Interviewer: The target is a UspA domain-containing protein from Sedentaria, possibly just one domain of it, and the binder is an 80-residue minibinder.

Target: MAQKGNTNPLIIIGVDHSKLAEEALKYYIKHIHRKNYRILLVHVIELPDMTHARQAYLSPYALSELWNEELVKSKTLEEKLIAILAESDITDVKMRAEGGLKPGQVLCSVAVEEKAVMIVMGTRGMGKLRRTILGSVSDFVVHHAACPVVVCRQAKEEESEMEN

Starting design: MTEEEIIVKNLIEMLKLLAEKAEKNGYPEEEIKLGARQLKAYFLVMTGKKLPSEEAEELLRLMIKGRDPEVEKKIKKLVQ

In silico complex, binder last:
């Protein structure tokens, strides 16, 4: 009966190890958060796209190794982000690692399942060289989510090392 | 072996790996849920189909209990 009788809004924050995701979390803390909000951090483990190859060739051991490596990274990420949130007295926080082929679809599906009222995420810029500003994940989420979406862009003072 | 038989075999092997991990960690509820998410992910990759969380957890619990024939029967139906 977790959360029973608690109608406080649930906010999903899409997270990963990037600085863009951390900046989105900081934006949420400063400008969006209210004391009664519950936070679910969602880390999507992106699975191999086997649409062109027969799926039978992916061994369970190969997927297990990928998964276990990602879970270790997810735990480290969880500890970091919970500590950041705790600095602002935000402690009603859980993290969920979820695998999928399409990260945007995973975020949207989790939001429906958990009855989230909002999704907060960073954008994945491909750099100025690609002329693509909005990443495919945030584009999918904006077009398909059943709730409002906040896409936080990188501030201009952040230097992209990909141009080097 | 047919492609379906290979997929079934690999799904059973994944479940064995997950059951062993859950046993190693003492069967905590969180480990069962994480294992079920891994099974759902592998099932999606192998079959293109979604497996509900509750069903994934049930399969893992059955594998942990040593109910291998029941798990195999259920997996064969799901892959069809």
């Amino acid at each position: 009966m977790a959360q029973k009788g608690n109608t406080n809004p649930l906010i999903i924050i899409g997270v990963d190890h990037s600085k863009l995701a951390e900046e989105a979390l900081k934006y949420y803390i400063k400008h969006i958060h209210r004391k009664n909000y519950r936070i679910l951090l969602v880390h999507v483990i992106e699975l191999p796209d086997m649409t062109h190859a027969r799926q039978a060739y992916l061994s369970p051991y190969a997927l297990s190794e990928l998964w276990n490596e990602e879970l270790v990274k997810s735990k480290t990420l969880e500890e970091k982000l919970i500590a950041i949130l705790a600095e602002s007295d935000i402690t009603d926080v859980k993290m969920r690692a979820e695998g999928g082929l399409k990260p945007g679809q995973v975020l949207c599906s989790v939001a429906v399942e958990e009855k989230a009222v909002m999704i907060v995420m960073g954008t994945r810029g491909m750099g100025k060289l690609r002329r693509t500003i909005l990443g495919s994940v945030s584009d999918f989420v904006v077009h398909h989510a059943a709730c409002p979406v906040v896409v936080c862009r990188q501030a201009k003072e952040e230097e992209s090392e990909m141009e080097n | 072996m047919t492609e379906e038989e290979i997929i079934v075999k690999n799904l059973i092997e994944m479940l064995k790996l997950l059951a062993e991990k859950a046993e190693k960690n003492g069967y905590p509820e969180e480990e069962i849920k994480l294992g079920a998410r891994q099974l759902k992910a592998y099932f999606l990759v192998m079959t293109g189909k979604k497996l509900p969380s509750e069903e994934a957890e049930e399969l893992l619990r059955l594998m942990i209990k040593g109910r291998d024939p029941e798990v195999e029967k259920k997996i064969k139906k799901l892959v069809q």

How does the binder sit?

Designer: All structures and binding effects here are predictions from modelled interfaces, not measurements. Two binder helices meet the target. On helix 1, N10, E13, M14 and L17 gather around target P60, and K21 hydrogen-bonds to target N68. On helix 2, R37, Q38 and A41 touch target W67, Y42 lies along the target stretch from L58 to L63, and V45 meets target L47 and M50. Binder K40 forms a salt bridge with target E98.

Interviewer: Each round makes one mutation in the parent, the best design so far. What does L18S in helix 1 do?

Designer: It is predicted to destabilize the complex greatly. L18 has no lasting contact with the target, yet with serine the binder cannot be placed reliably. The leucine may support the binder's own fold.

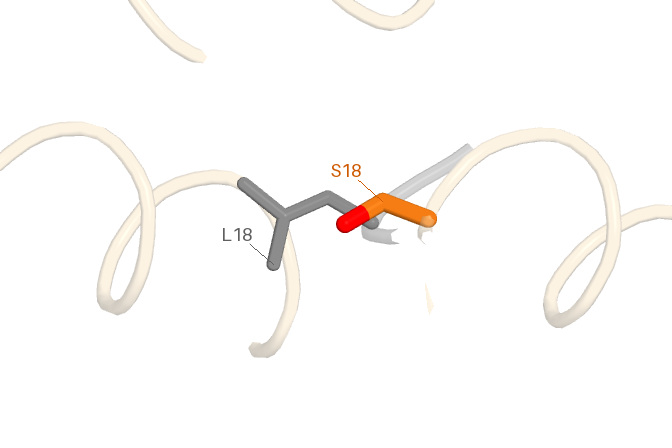
L18S, with no target residue near enough to draw; close-ups show the old side chain in gray, the new in orange and target residues in blue. Only one of the repeated predictions is pictured each time, with dashes for its possible hydrogen bonds; the description keeps to bonds found in a majority of the models.

Interviewer: And A22L, further along that helix?

Designer: This is expected to be a much stronger binder, and it becomes the parent. Neither alanine nor leucine holds a contact with the target. Elsewhere, binder L34 gains contact with target L71, binder L44 with target G100, and binder S53 hydrogen-bonds to target E113, while K21 loses its bond to target N68. The larger side chain may adjust how the binder's helices fit together.

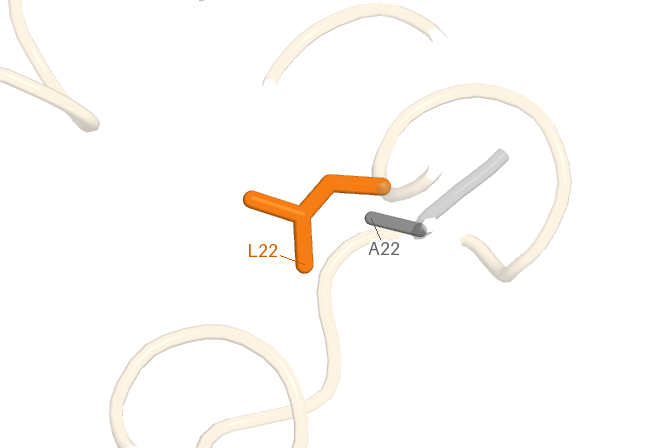
A22L, with no target residue within drawing range.

Interviewer: What about K40E in helix 2?

Designer: The prediction is a far less stable complex. Lysine pairs with target E98, despite lying near the positive R96. Glutamate keeps no regular contact, and binder R37 loses target W67 and R96. Reversing the charge probably turns attraction to E98 into repulsion.

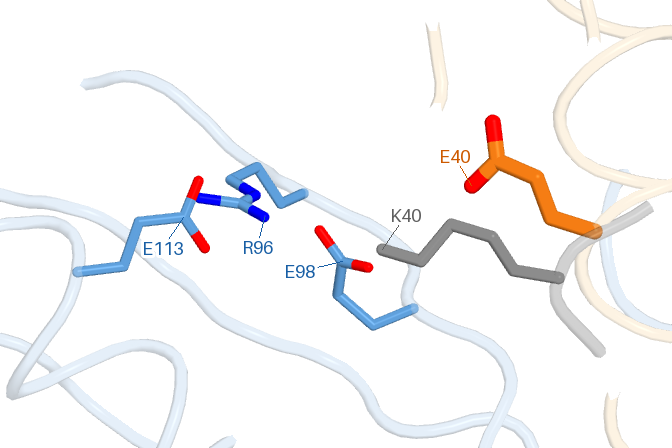
K40E with target R96, E98 and E113.

Interviewer: How does A41T fare next door?

Designer: A much weaker binder is expected. Alanine nestles against target L47 and W67, whereas threonine leaves the binding arrangement uncertain. Its branched side chain may be too wide for the space.

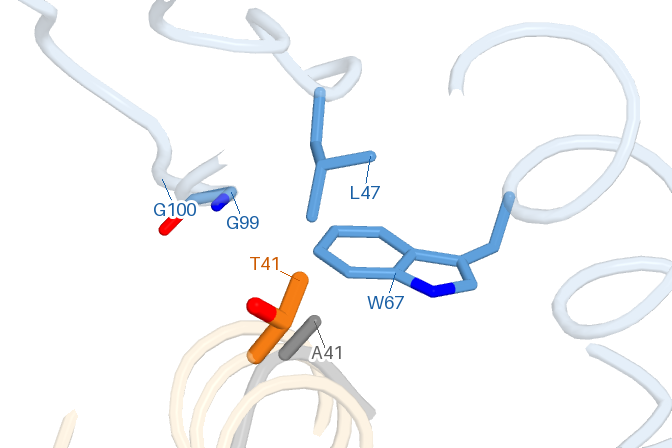
A41T with target L47, W67, G99 and G100.

Interviewer: And serine there, A41S?

Designer: It too is predicted to destabilize the complex sharply. Serine still touches target L47 and W67, and K21 regains its bond to target N68, but binder M14, L44 and V45 lose target L63, G100 and L58 respectively. I infer that even a small hydroxyl is unwelcome in this nonpolar spot.

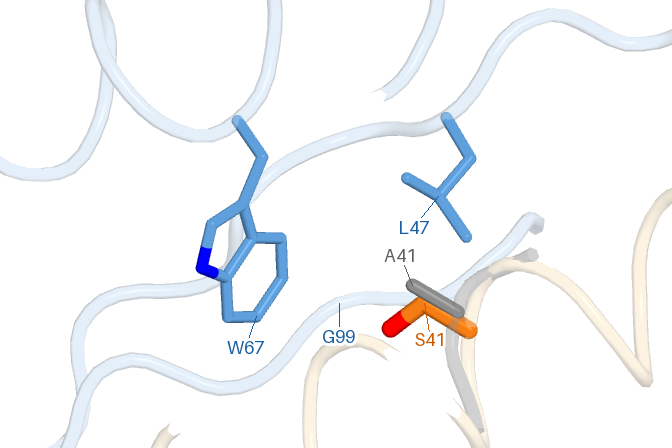
A41S with target L47, W67 and G99.

Interviewer: What happens with L17N in helix 1?

Designer: We expect a weaker binder. Leucine rests against the rings of target P60 and Y61, and asparagine holds neither. Binder Y42 also loses target S59, and V45 loses target L58. A polar amide is probably a poor cover for those rings.

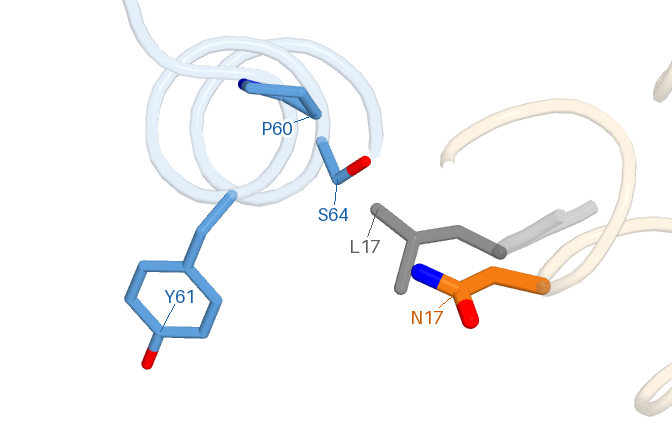
L17N with target P60, Y61 and S64.

Interviewer: What about M14Y, a turn earlier?

Designer: The complex is predicted to be greatly destabilized. Methionine touches target P60 and L63, while tyrosine keeps P60 but trades L63 for S64. Binder K21 regains target N68, but Q38 loses its hydrogen bond to target S64, R37 loses target W67, and Y42 loses target S59. The rigid ring seems to crowd its neighbours.

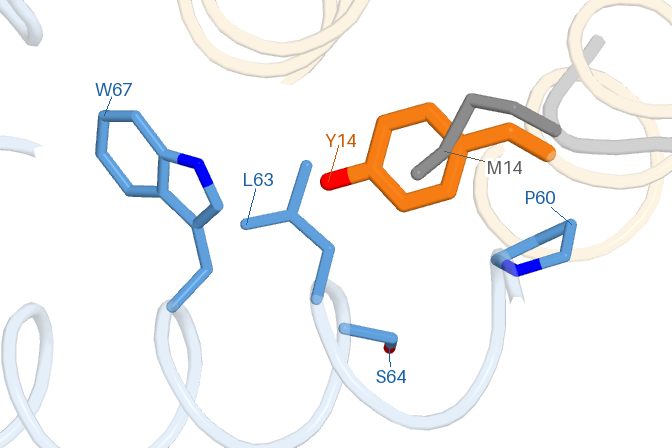
M14Y with target P60, L63, S64 and W67.

Interviewer: And Y42K in helix 2?

Designer: That should be a far weaker binder, by prediction. Tyrosine hydrogen-bonds to the backbone of target L58 and lies against L58, S59, P60 and L63. With lysine, no dependable binding position emerges. A flexible, charged chain presumably cannot replace a broad ring on this largely nonpolar patch.

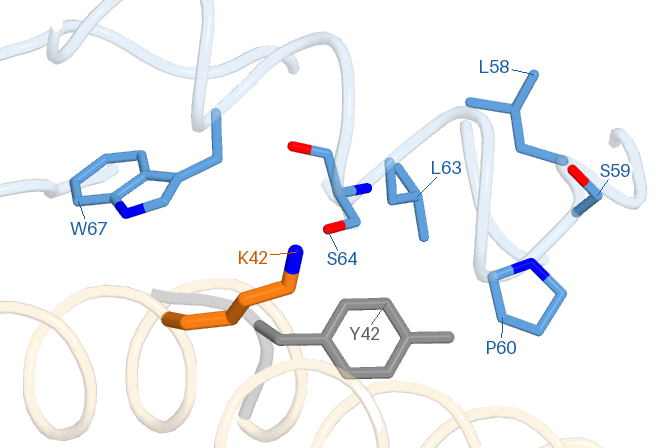
Y42K with target L58, S59, P60, L63, S64 and W67.

Interviewer: What does G48N do in the loop after helix 2?

Designer: It is predicted to destabilize the complex. Glycine only grazes target Q55, and asparagine grazes Q55 and L101. Those contacts don't explain the loss, though the loop may need glycine's backbone freedom.

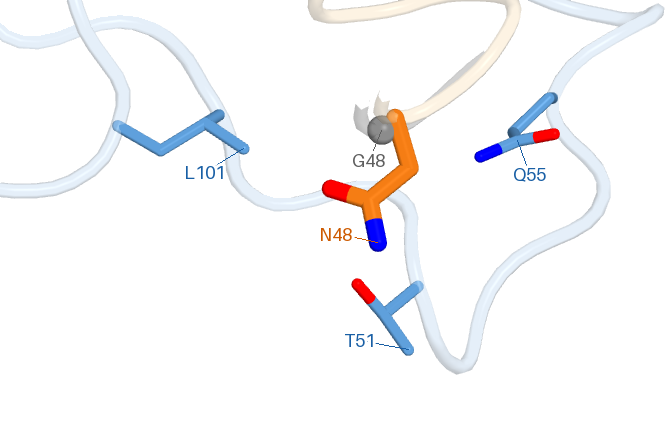
G48N with target T51, Q55 and L101.

Interviewer: Back in helix 1, how about L17F?

Designer: Expect a much weaker binder. Phenylalanine touches target S64 in place of leucine's P60 and Y61. Binder N10, M14 and V45 lose target P60, L63 and L58 respectively. Together with L17N, this suggests the site needs leucine's shape as well as its nonpolar character.

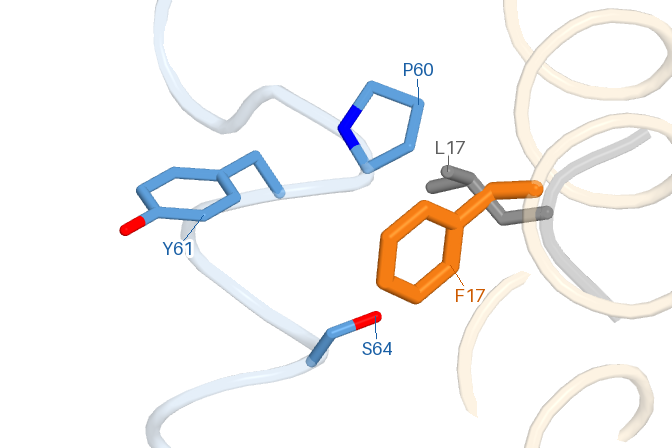
L17F with target P60, Y61 and S64.

Interviewer: And A41I in helix 2?

Designer: A large destabilization is predicted. Alanine's fit against target L47 and W67 gives way to an unresolved placement. Isoleucine is nonpolar but bulky, so the three substitutions here suggest that the side chain must be both tiny and nonpolar.

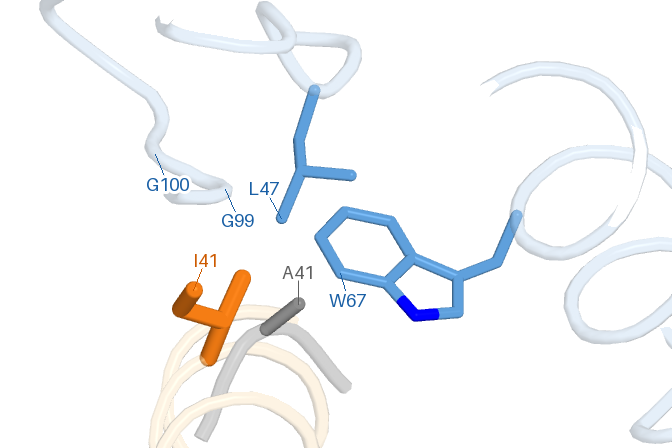
A41I with target L47, W67, G99 and G100.

Interviewer: What comes of V45Q, a turn later?

Designer: This variant is expected to bind far more weakly. In the parent, valine sits among target L47, M50 and L58. With glutamine, the model cannot settle how the proteins meet. A longer, polar side chain probably suits that hydrophobic cluster badly.

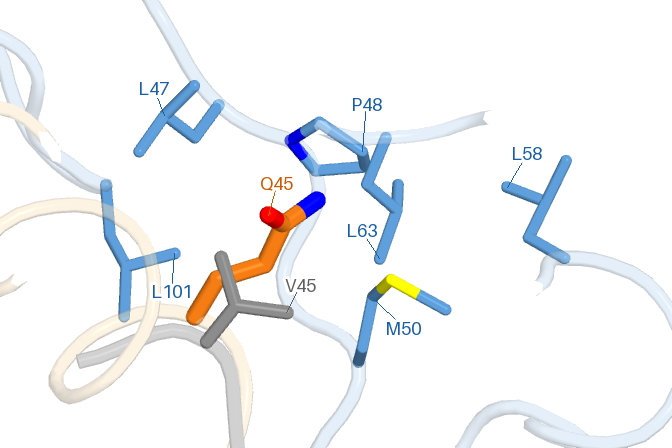
V45Q with target L47, P48, M50, L58, L63 and L101.

Interviewer: How about M14I in helix 1?

Designer: It is predicted to leave the complex much less stable. Methionine reaches target P60 and L63, but isoleucine yields no trustworthy arrangement. Given the tyrosine result too, a slender, flexible chain seems to fit where a ring or branch does not.

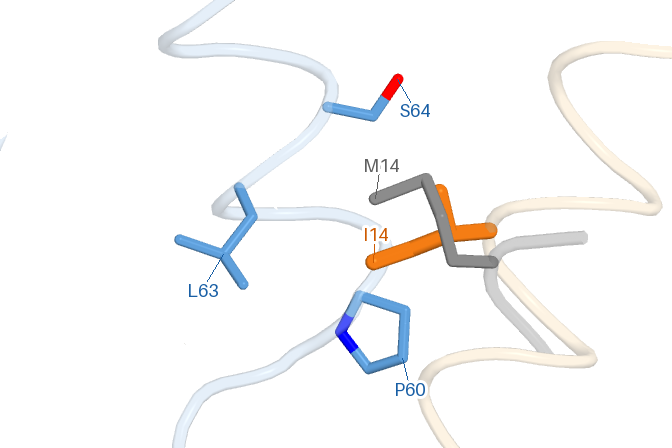
M14I with target P60, L63 and S64.

Interviewer: What about L34Q in helix 2?

Designer: It is predicted to stabilize the complex, so the design carrying A22L and L34Q becomes the parent. Leucine touches target L71, glutamine has no persistent partner, and binder M46 loses target Q55. These changes don't account for the gain. Perhaps a polar residue is more comfortable at this edge of the interface.

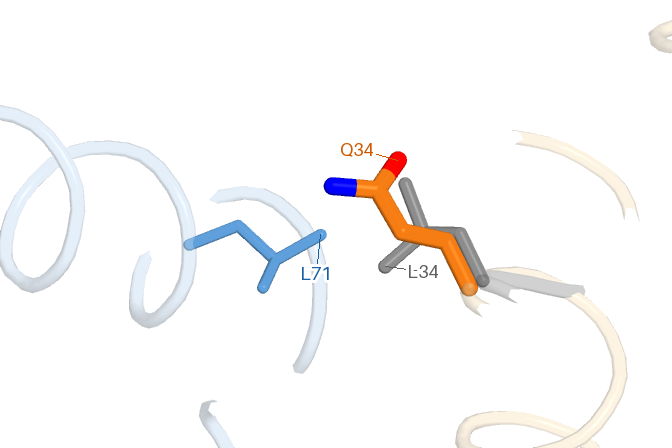
L34Q with target L71.

Interviewer: And Q38I, a turn along?

Designer: A far weaker binder is expected. Glutamine hydrogen-bonds to target S64 and leans against W67, while the isoleucine variant cannot be positioned with any certainty. Isoleucine has no way to make that bond, and its branching may also hinder the fit.

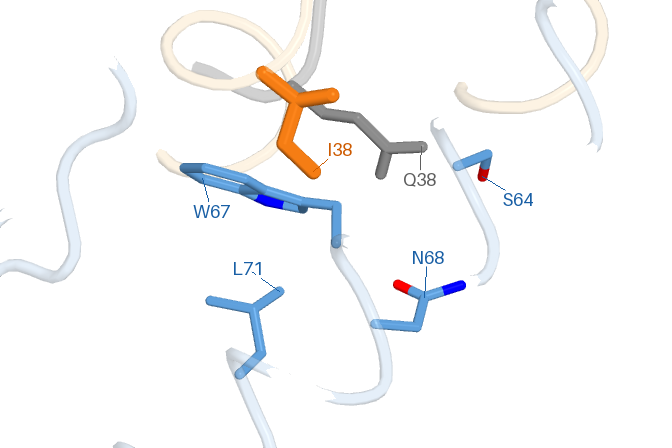
Q38I with target S64, W67, N68 and L71.

Interviewer: What does E30R do, early in helix 2?

Designer: The mutation is predicted to destabilize the complex. Glutamate has no regular target partner, and arginine forms a salt bridge with target E78, so the contacts don't explain the outcome. An exposed ion pair may be worth little, and glutamate generally suits the start of a helix better.

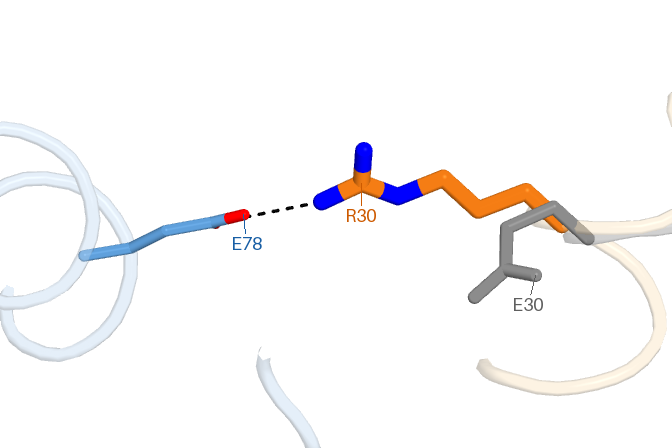
E30R with target E78.

Interviewer: How does L18S fare in the current parent?

Designer: Again, it is expected to be a much weaker binder. Neither side chain holds a target contact. Binder V45 gains target L63, but M14 loses it, L17 loses target P60, and Y42 no longer rests against target L58. That fits the idea that L18 braces the binding surface from within.

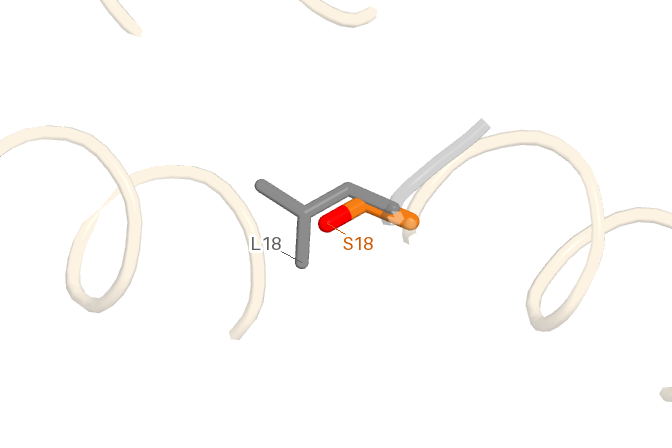
L18S, with no target residue near enough to show.

Interviewer: And V45A in helix 2?

Designer: Substantial destabilization is predicted. Of valine's nonpolar contacts with target L47, M50 and L58, alanine keeps only L47, though it adds a backbone hydrogen bond with M50. Binder A41 gains target G99, and Y42 and M46 gain target M50, but Y42 stops lying against target L58 and S59. The interface seems to rearrange around a gap that valine fills.

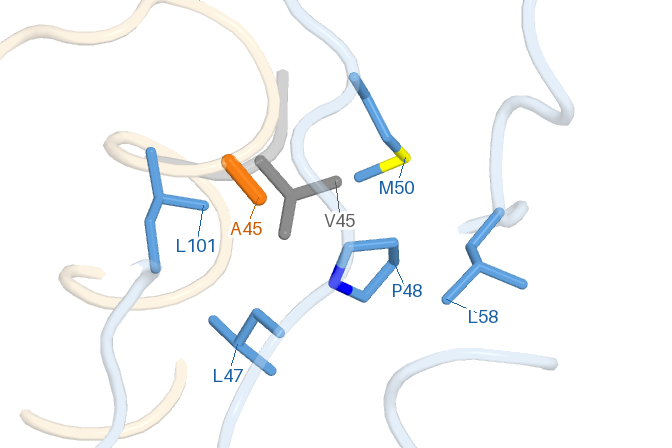
V45A with target L47, P48, M50, L58 and L101.

Interviewer: Which design is best overall?

Designer: The one with A22L and L34Q, which is expected to be a much stronger binder than the start. Its sequence is: MTEEEIIVKNLIEMLKLLAEKLEKNGYPEEEIKQGARQLKAYFLVMTGKKLPSEEAEELLRLMIKGRDPEVEKKIKKLVQ

Its interface is modelled with confidence and retains the central contacts. Additions include salt bridges from binder E3 to target R54 and from binder R37 to target E98, plus hydrogen bonds from binder E13 to target Y61 and from binder S53 to target E113.

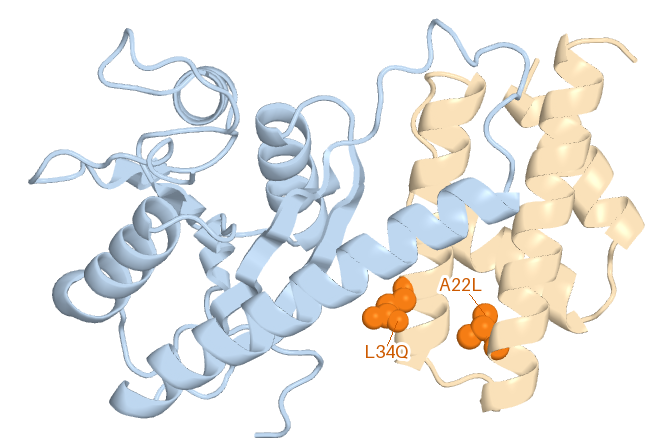
The final complex, with the target pale blue, the binder pale orange and side chains that differ from the start as orange spheres.

Interviewer: So what does this target want from a binder?

Designer: The predictions favor a closely fitted nonpolar centre. That means flexible methionine at binder position 14 and leucine at 17 around target P60, tiny alanine at 41 against target L47 and W67, tyrosine at 42 along the target's L58 to L63 stretch, and valine at 45 among target L47, M50 and L58. Beside these, they favor glutamine at 38 to bond with target S64 and a positive charge at 40 facing target E98.

Away from the central contacts, they favor leucines at 18 and 22, glutamate at 30, glutamine at 34 and glycine at 48. They argue against extra bulk or new polar groups in the centre, shrinking V45, reversing the charge at 40, and assuming that an added salt bridge must help.